The target was the ribosomal silencing factor RsfS from Clostridia.

Target sequence: MDQKAIALAAAKALDAKRGKDIVVLKVDEMTVITDYMVIATGRSVPQVKALAENVEEELAKLDLFARRREGVNEGHWCILDYGDVMVHIFHEQDREYYQLERLWSNGTNEVEFESDGNETSAEE

Starting minibinder sequence: SGEERREREEEERRRREIILRPLRFLLDLLRDAGVSEEVLRFAEELMASATNEELDELIYIFFQNYGNEEGLRRALEEFRRRR

The predicted pose of the binder on its target:
């Protein structure tokens, strides 16, 4: 499965549980650790855990399973490692503290995704 | 006050654990990628003695130098020199 499609599926799973500030970054020219980073915020420890679990549940429907999972039970900085895609889910305080996306955001590598299909036709 | 100090120390401890998880995750990835034990041991020593602010910098160093062992070694040596 295409790694961009995997990243967008993860972003959709985060959006479905009302993840906040969802960002998808293409990072394959900046680091070799992964090709895409998906970053989202939860407003509470329980929501961070629910976001991580929904990503895992939705990707499992595509026969995709994380190689490593870190921090899900603590609910502050969760990492779901799918190899070519790495998902980061932060509690709101930790998102503001680390601002992880600043390491790889250069203004041109953000991948657009439709977070909500309910918007009006006023969209350009 | 002792209560204020205790609250600050608990917050720092909690923050340290949050920082250490991604660092340990990255070390495991580096080990699986075949990075030399010498460089890994050096990184672990720096992590053990680092303040929370220094651990934040190490996260950056690990992410930026992941596929480049010599770049990682150089960045770690510079980090140690600045301490």

Nothing was measured in a lab: the structures were computed, and each outcome was judged from the predicted interface.

The first mutant combined F25A and D32Q in the binder's helix 1 with F63Y in helix 3. The starting sequence, serving as the working design, could not be placed reliably on RsfS, so the old residues had no assignable contacts. The mutant underperformed it in silico. Its position was also uncertain, and the swaps could not be judged separately.

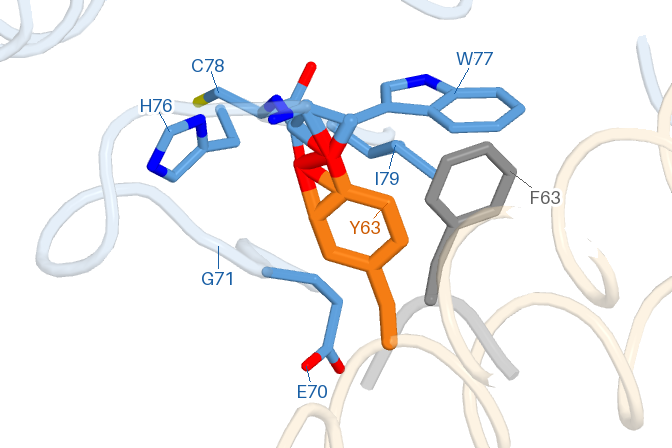
F63Y is shown with the old binder laid onto the new pose, the old side chain gray, the new one orange, and target residues including Glu70, His76, Trp77 and Ile79 blue. The close-ups each come from a single predicted structure, whose polar contacts are dashed; some don't hold up in repeat predictions, and the text doesn't count them.

L29D replaced a helix 1 leucine, whose partners were unknown, with a negatively charged aspartate. This mutant underperformed the working design. Losing a hydrophobic side chain may have been costly, but there was no dependable pose to check that against.

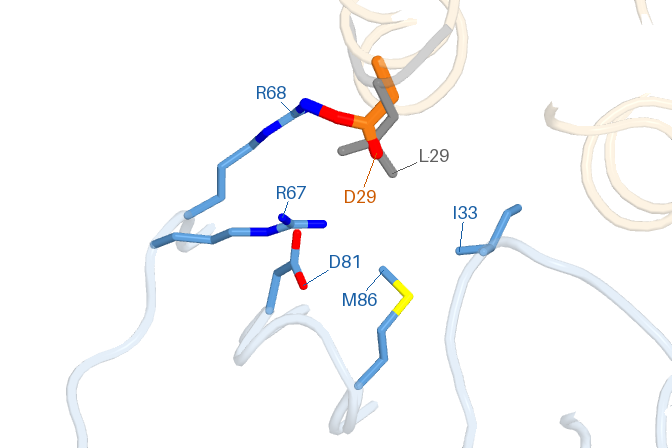
L29D is shown with target Ile33, Arg68, Asp81 and Met86.

Next came P22F in helix 1, F63G in helix 3 and Y66F in a loop, again at positions without defined contacts. Computed performance was about the same. The binder remained unplaced, and the swaps were not kept.

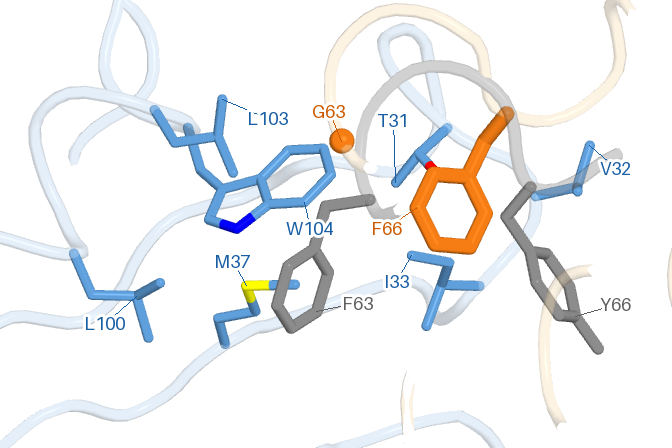
F63G and Y66F appear with target Val32, Ile33, Leu103 and Trp104.

F63V alone exchanged the binder's aromatic Phe63, still without known partners, for a smaller branched residue. It underperformed the working design. No trustworthy pose emerged, so contacts could not explain the drop.

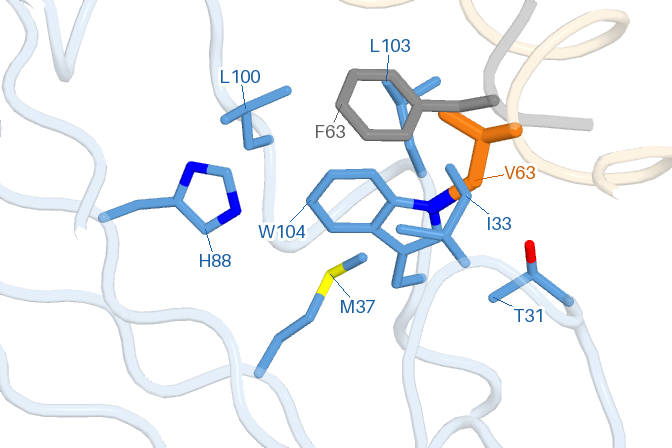
F63V is shown with target Ile33, Met37, Leu100, Leu103 and Trp104.

R15I, R21I and F25H removed two positive charges from helix 1 of the unplaced binder and made one of its rings more polar. Together they underperformed in silico. This mutant also lacked a settled position, and the starting sequence remained the working design.

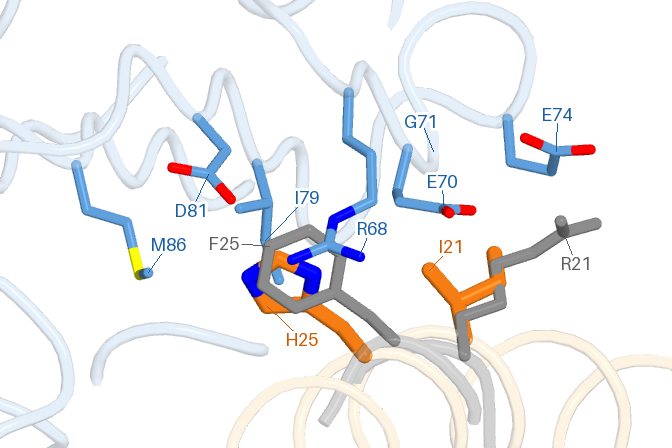
F25H and R21I appear with target Arg68, Glu70, Glu74 and Ile79.

I18T, D56P and Y66M altered helix 1, helix 3 and the loop, where the old residues had no established partners. The mutant outperformed the start by a wide margin and became the working design. It now sat in a defined pose, with binder Thr18 against target His76, Pro56 against target Tyr97, and Met66 against target Val32 and Ile33. Removing a charge beside an aromatic ring and offering flexible methionine to a hydrophobic loop were both plausible gains, but no single swap could take the credit.

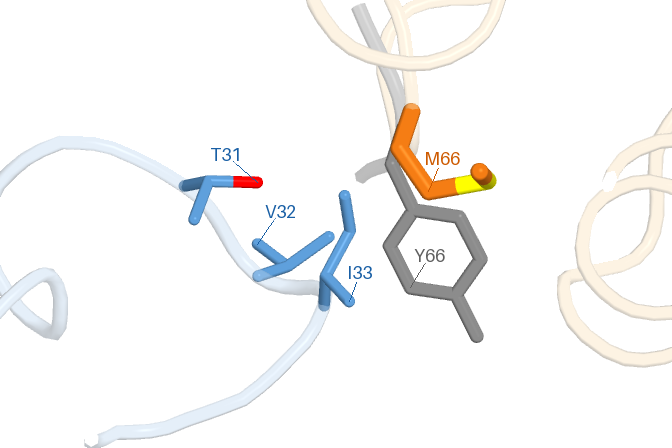
Y66M is shown with target Thr31, Val32 and Ile33.

F25I changed a helix 1 phenylalanine that lay across target Arg68, Glu70, Ile79 and Met86. The mutant greatly underperformed the working design. Ile25 lost target Met86 while keeping the other partners, and new packing elsewhere, by binder Ile19, Pro22 and Phe63 on target Trp77, Ile79 and Met37 respectively, did not compensate. A broad, nonpolar ring probably covered this strand surface better than a branched chain could.

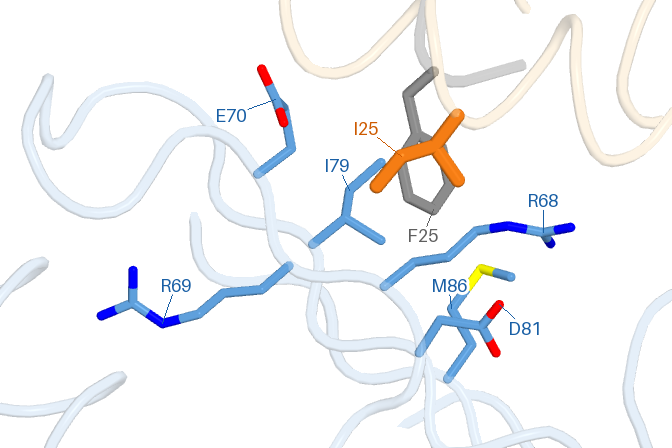
F25I appears with target Arg68, Glu70, Ile79, Asp81 and Met86.

R5E reversed a charge early in helix 1, where binder Arg5 made no lasting contact with RsfS. The mutant roughly matched the working design and was not kept. Glu5 found no steady partner either, as expected for a position outside the interface.

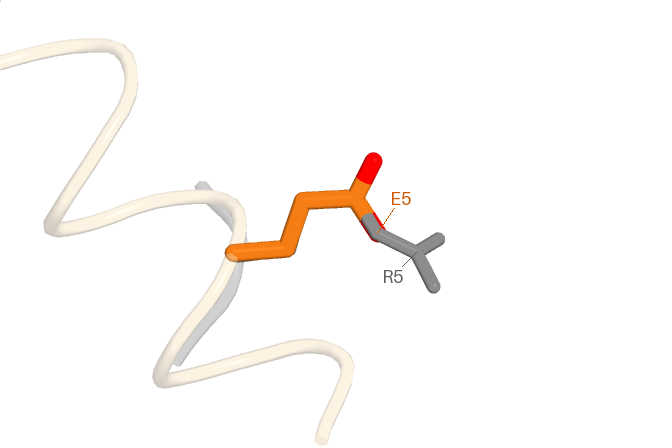
R5E is shown with no target residue close enough to draw.

P22V replaced a helix 1 proline that rested on target Trp77. It outperformed the working design in silico and was carried forward. Val22 reached target Ile79 as well as Trp77. Binder Thr18 left target His76, while binder Arg14 gained packing and a hydrogen bond there, plus a salt bridge to target Asp94. Valine likely filled the hydrophobic patch more fully, and restoring the backbone NH that proline lacks may have steadied the helix.

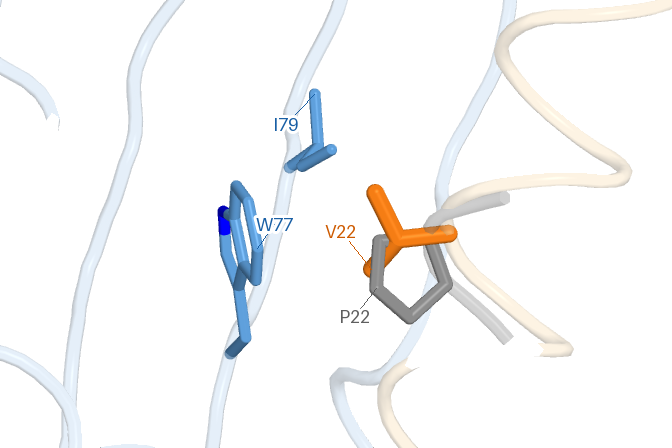
P22V is shown with target Trp77 and Ile79.

T18I, R21L and Y60I put hydrocarbon side chains at three binder positions. Thr18 had hydrogen-bonded to target Glu74, Arg21 had formed salt bridges with target Glu70 and Glu74, and Tyr60 had touched target Leu103 while hydrogen-bonding to the backbone of target Tyr98. The combination underperformed heavily. Ile18 lay against target His76 and Trp77, Leu21 against target Glu74, and Ile60 against target Leu103, but those polar bonds were gone. Binder Pro56 also lost target Tyr97, and binder Phe63 lost target Trp77 and Leu103. Packing alone apparently could not replace the polar pairings, though each swap's share was unknown.

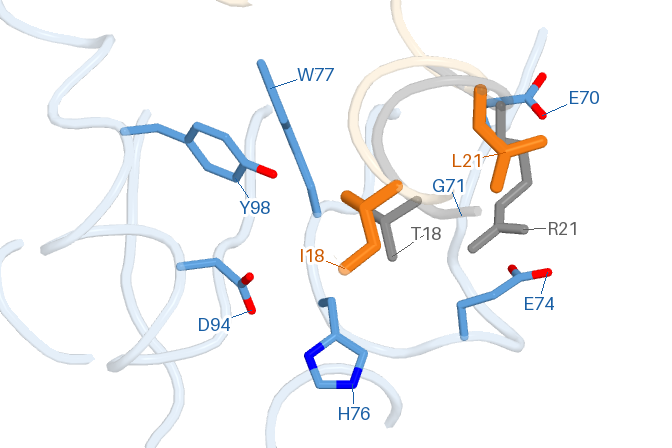
T18I and R21L appear with target Glu70, Glu74, His76 and Trp77.

E11R, V22S and D32L all fell in helix 1. Binder Glu11 had grazed target Gln93, Val22 had covered target Trp77 and Ile79, and Asp32 had formed a salt bridge with target Arg68. This mutant substantially underperformed and could no longer be placed with confidence. A small polar serine facing a hydrophobic patch was one plausible cause, but the charge changes may also have contributed.

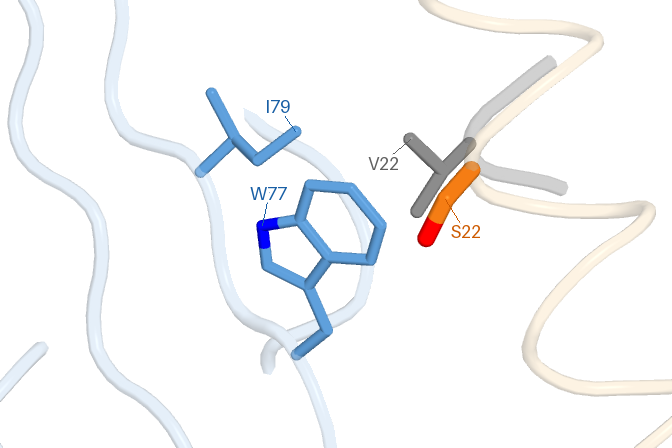
V22S is shown with target Trp77 and Ile79.

P56V exchanged the helix 3 proline that leaned on target Tyr97. The mutant outperformed the working design and took its place. Val56 contacted both Tyr97 and Tyr98 of the target, although binder Arg15 lost a salt bridge to target Asp94 and binder Arg21 stopped packing against target Glu74. Wider coverage of the tyrosines, perhaps with a more regular helix, seemed to outweigh those losses.

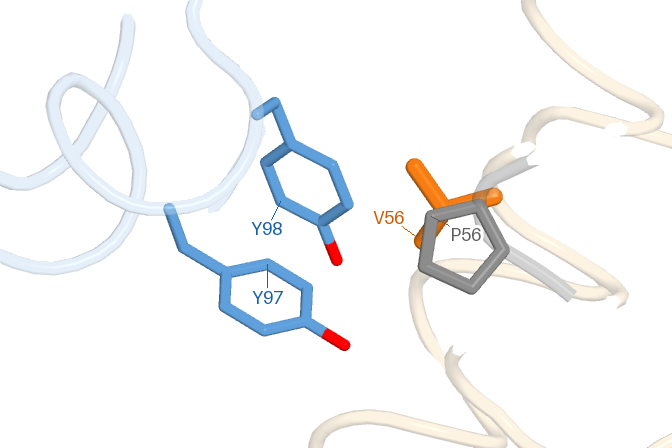
P56V appears with target Tyr97 and Tyr98.

R14N, D28Q and Q64W came together. Binder Arg14 had packed against and hydrogen-bonded to target His76, Asp28 had only brushed target Arg68, and Gln64 in helix 3 had rested on target Leu103. In silico, the mutant underperformed by a large margin, and its pose became unreliable. Asparagine may have been too short to reach the histidine, or tryptophan too bulky beside the leucine; neither idea was tested alone.

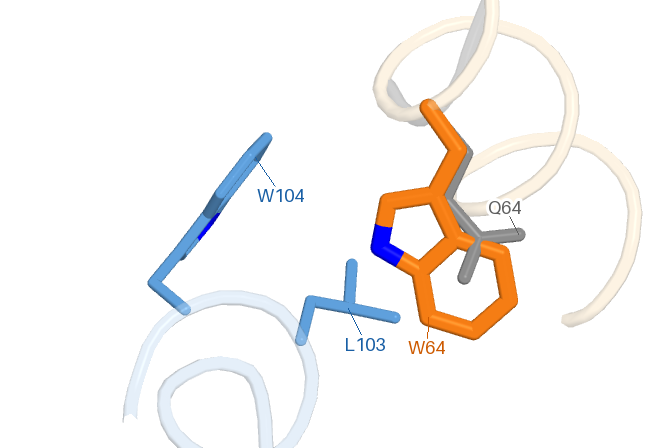
Q64W is shown with target Leu103 and Trp104, with the mutant laid onto the earlier design's pose.

Another mutant carried T18N, R21K and M66V. Binder Thr18 had hydrogen-bonded to target Glu74, Arg21 had paired with that glutamate and touched target Glu70, and Met66 had covered target Val32 and Ile33. It underperformed the working design. Lys21 preserved the salt bridge and Val66 kept the same partners, whereas Asn18 met target His76 instead of Glu74. The missing hydrogen bond was a reasonable suspect, although the other swaps could have worsened the fit without losing partners.

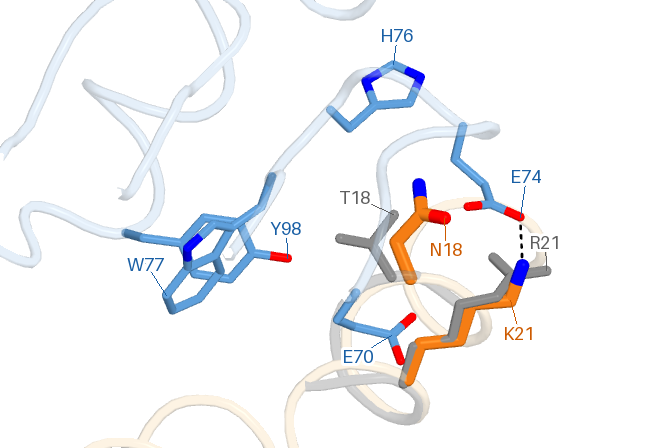
R21K and T18N appear with target Glu70, Glu74 and His76.

D32N neutralized the helix 1 aspartate that paired with target Arg68. Performance in silico hardly moved, and the working design kept Asp32. Asn32 had no persistent contact and binder Leu29 lost its packing on the arginine, but binder Asp28 picked up the salt bridge. An acid one helical turn away could apparently stand in.

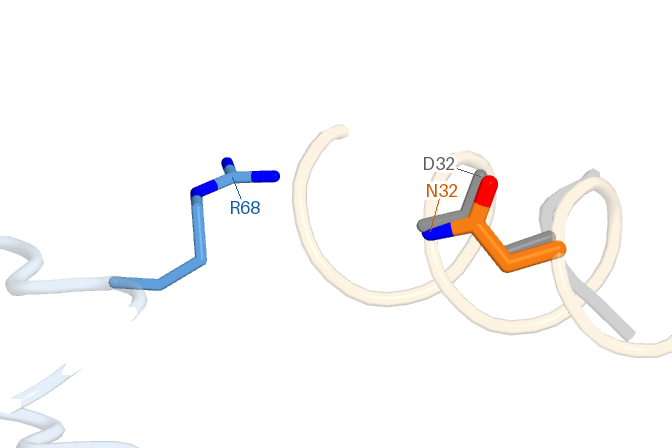
D32N is shown with target Arg68.

N52Y enlarged a helix 3 residue that had only skimmed target Tyr97. The mutant sharply underperformed the working design. Tyr52 packed against that tyrosine and hydrogen-bonded to it, and binder Arg15 and Asp28 gained salt bridges to target Asp94 and Arg68 respectively. However, binder Phe25 lost target Asp81, and binder Met66 lost target Val32. The larger ring may have shifted the binder, but the contacts did not readily explain so large a drop.

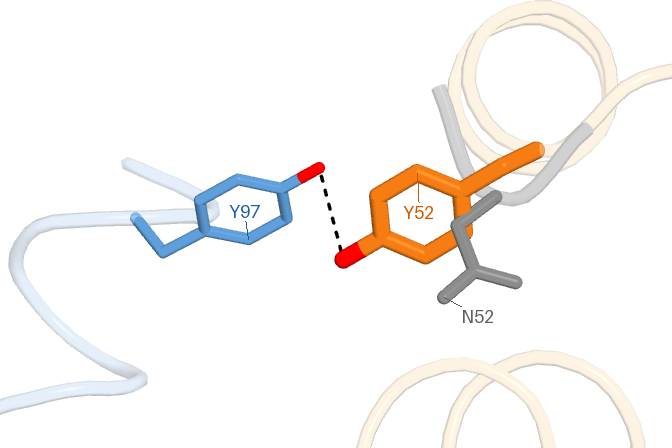
N52Y appears with target Tyr97.

I19M, L29F and I59K changed binder residues that lay against target Tyr98, Arg68 and Trp77 respectively. The result greatly underperformed in silico. Met19 added target Trp77, Phe29 moved onto target Ile33, Asp81 and Met86, and Lys59 kept its tryptophan contact while hydrogen-bonding to the backbone of target Tyr98. Partly burying lysine's charge or crowding in a phenylalanine might have cost more than the added contacts returned.

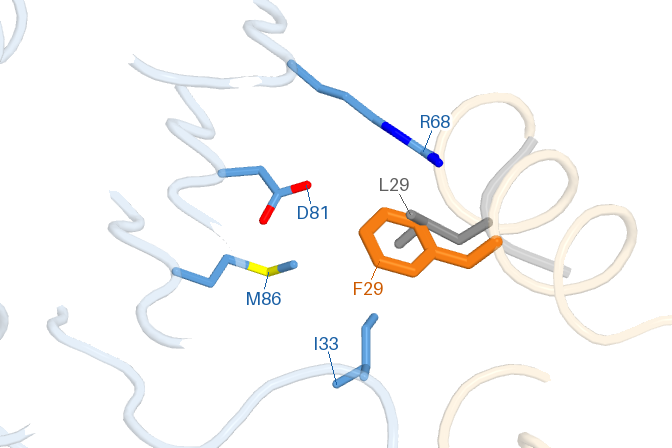
L29F is shown with target Ile33, Arg68, Asp81 and Met86.

T18H, R21H and I59M replaced the binder's hydrogen-bond and salt-bridge partners for target Glu74, along with the helix 3 isoleucine on target Trp77. This mutant underperformed the working design by a wide margin. His18 touched target Glu74 and His76 without the hydrogen bond, His21 scarcely reached target Glu70 and Glu74, and Met59 spanned target Trp77 and Tyr98. Histidine, shorter than arginine and mostly neutral, was probably a poor match for the acidic patch, though no swap was isolated.

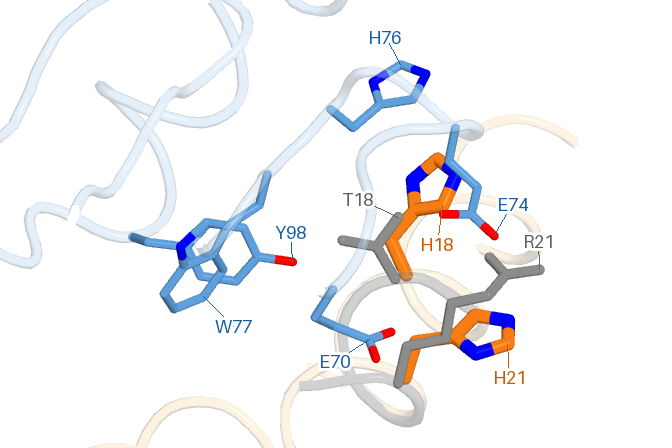
T18H and R21H appear with target Glu70, Glu74, His76 and Trp77.

M66F substituted a ring for the binder's loop methionine, which nestled against target Val32 and Ile33. It performed on a par with the working design and was not adopted. Phe66 retained those partners, while binder Phe63 traded target Trp77 for Met37. This part of the site seemed to accept either large hydrophobic side chain.

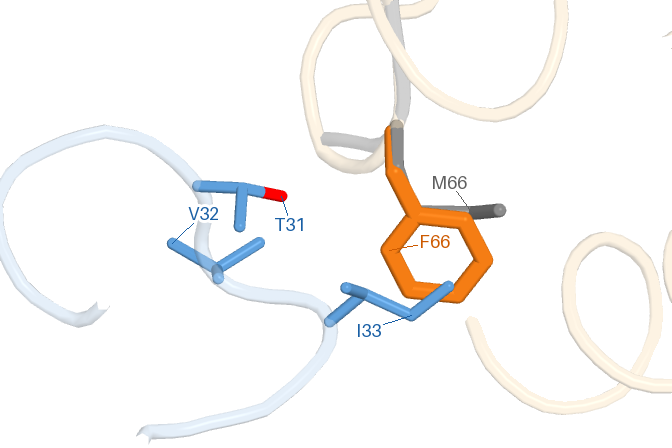
M66F is shown with target Thr31, Val32 and Ile33.

The best design overall carried I18T, P22V, D56V and Y66M, with position 56 reaching valine by way of proline. It far outperformed the start in silico and had a confidently predicted interface.

Final sequence: SGEERREREEEERRRRETILRVLRFLLDLLRDAGVSEEVLRFAEELMASATNEELVELIYIFFQNMGNEEGLRRALEEFRRRR

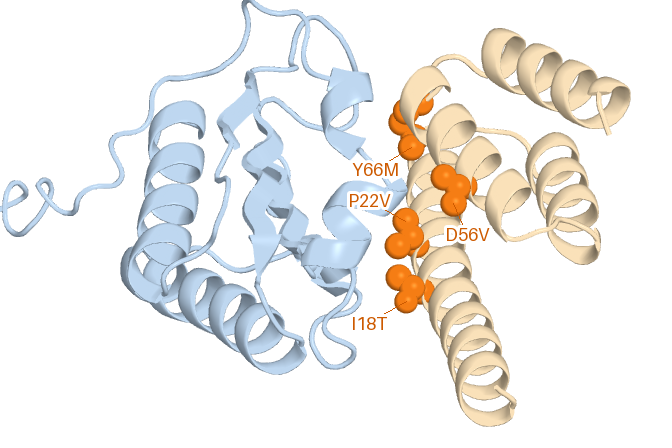
The whole final complex is shown with the target pale blue, the binder pale orange, and the side chains that differ from the start as orange spheres.

For this target, the predictions favored a hydrophobic face built from binder helices 1 and 3. On helix 1, that meant a broad aromatic ring at position 25, covering target Arg68, Glu70, Ile79, Asp81 and Met86, and a compact valine at 22 against target Trp77 and Ile79. On helix 3, it meant valine at 56 against target Tyr97 and Tyr98. Single swaps supported each of these choices. Binder Phe63 spanned target Ile33, Trp77, Leu100, Leu103 and Trp104, while methionine or phenylalanine at binder position 66 suited target Val32 and Ile33. Binder Ile19, Leu29 and Ile59 filled out the nonpolar face, with Arg15 and Gln64 packing against target Tyr97 and Leu103 respectively.

Around that face, the predictions favored keeping polar partners: binder Thr18 and a positive residue at 21 for target Glu74, binder Arg14 for target His76, and binder Tyr60 for the backbone of target Tyr98. These preferences were less certain because they came from combined swaps. An acid at either binder position 28 or 32 appeared able to serve target Arg68.

The predictions argued against proline at binder positions 22 and 56, losing the ring at 25, and tyrosine at 52. More tentatively, they disfavored adding charge to the hydrophobic face or stripping the polar groups around it. Extra contacts alone were a poor guide to predicted binding, since several mutants gained new ones and still greatly underperformed.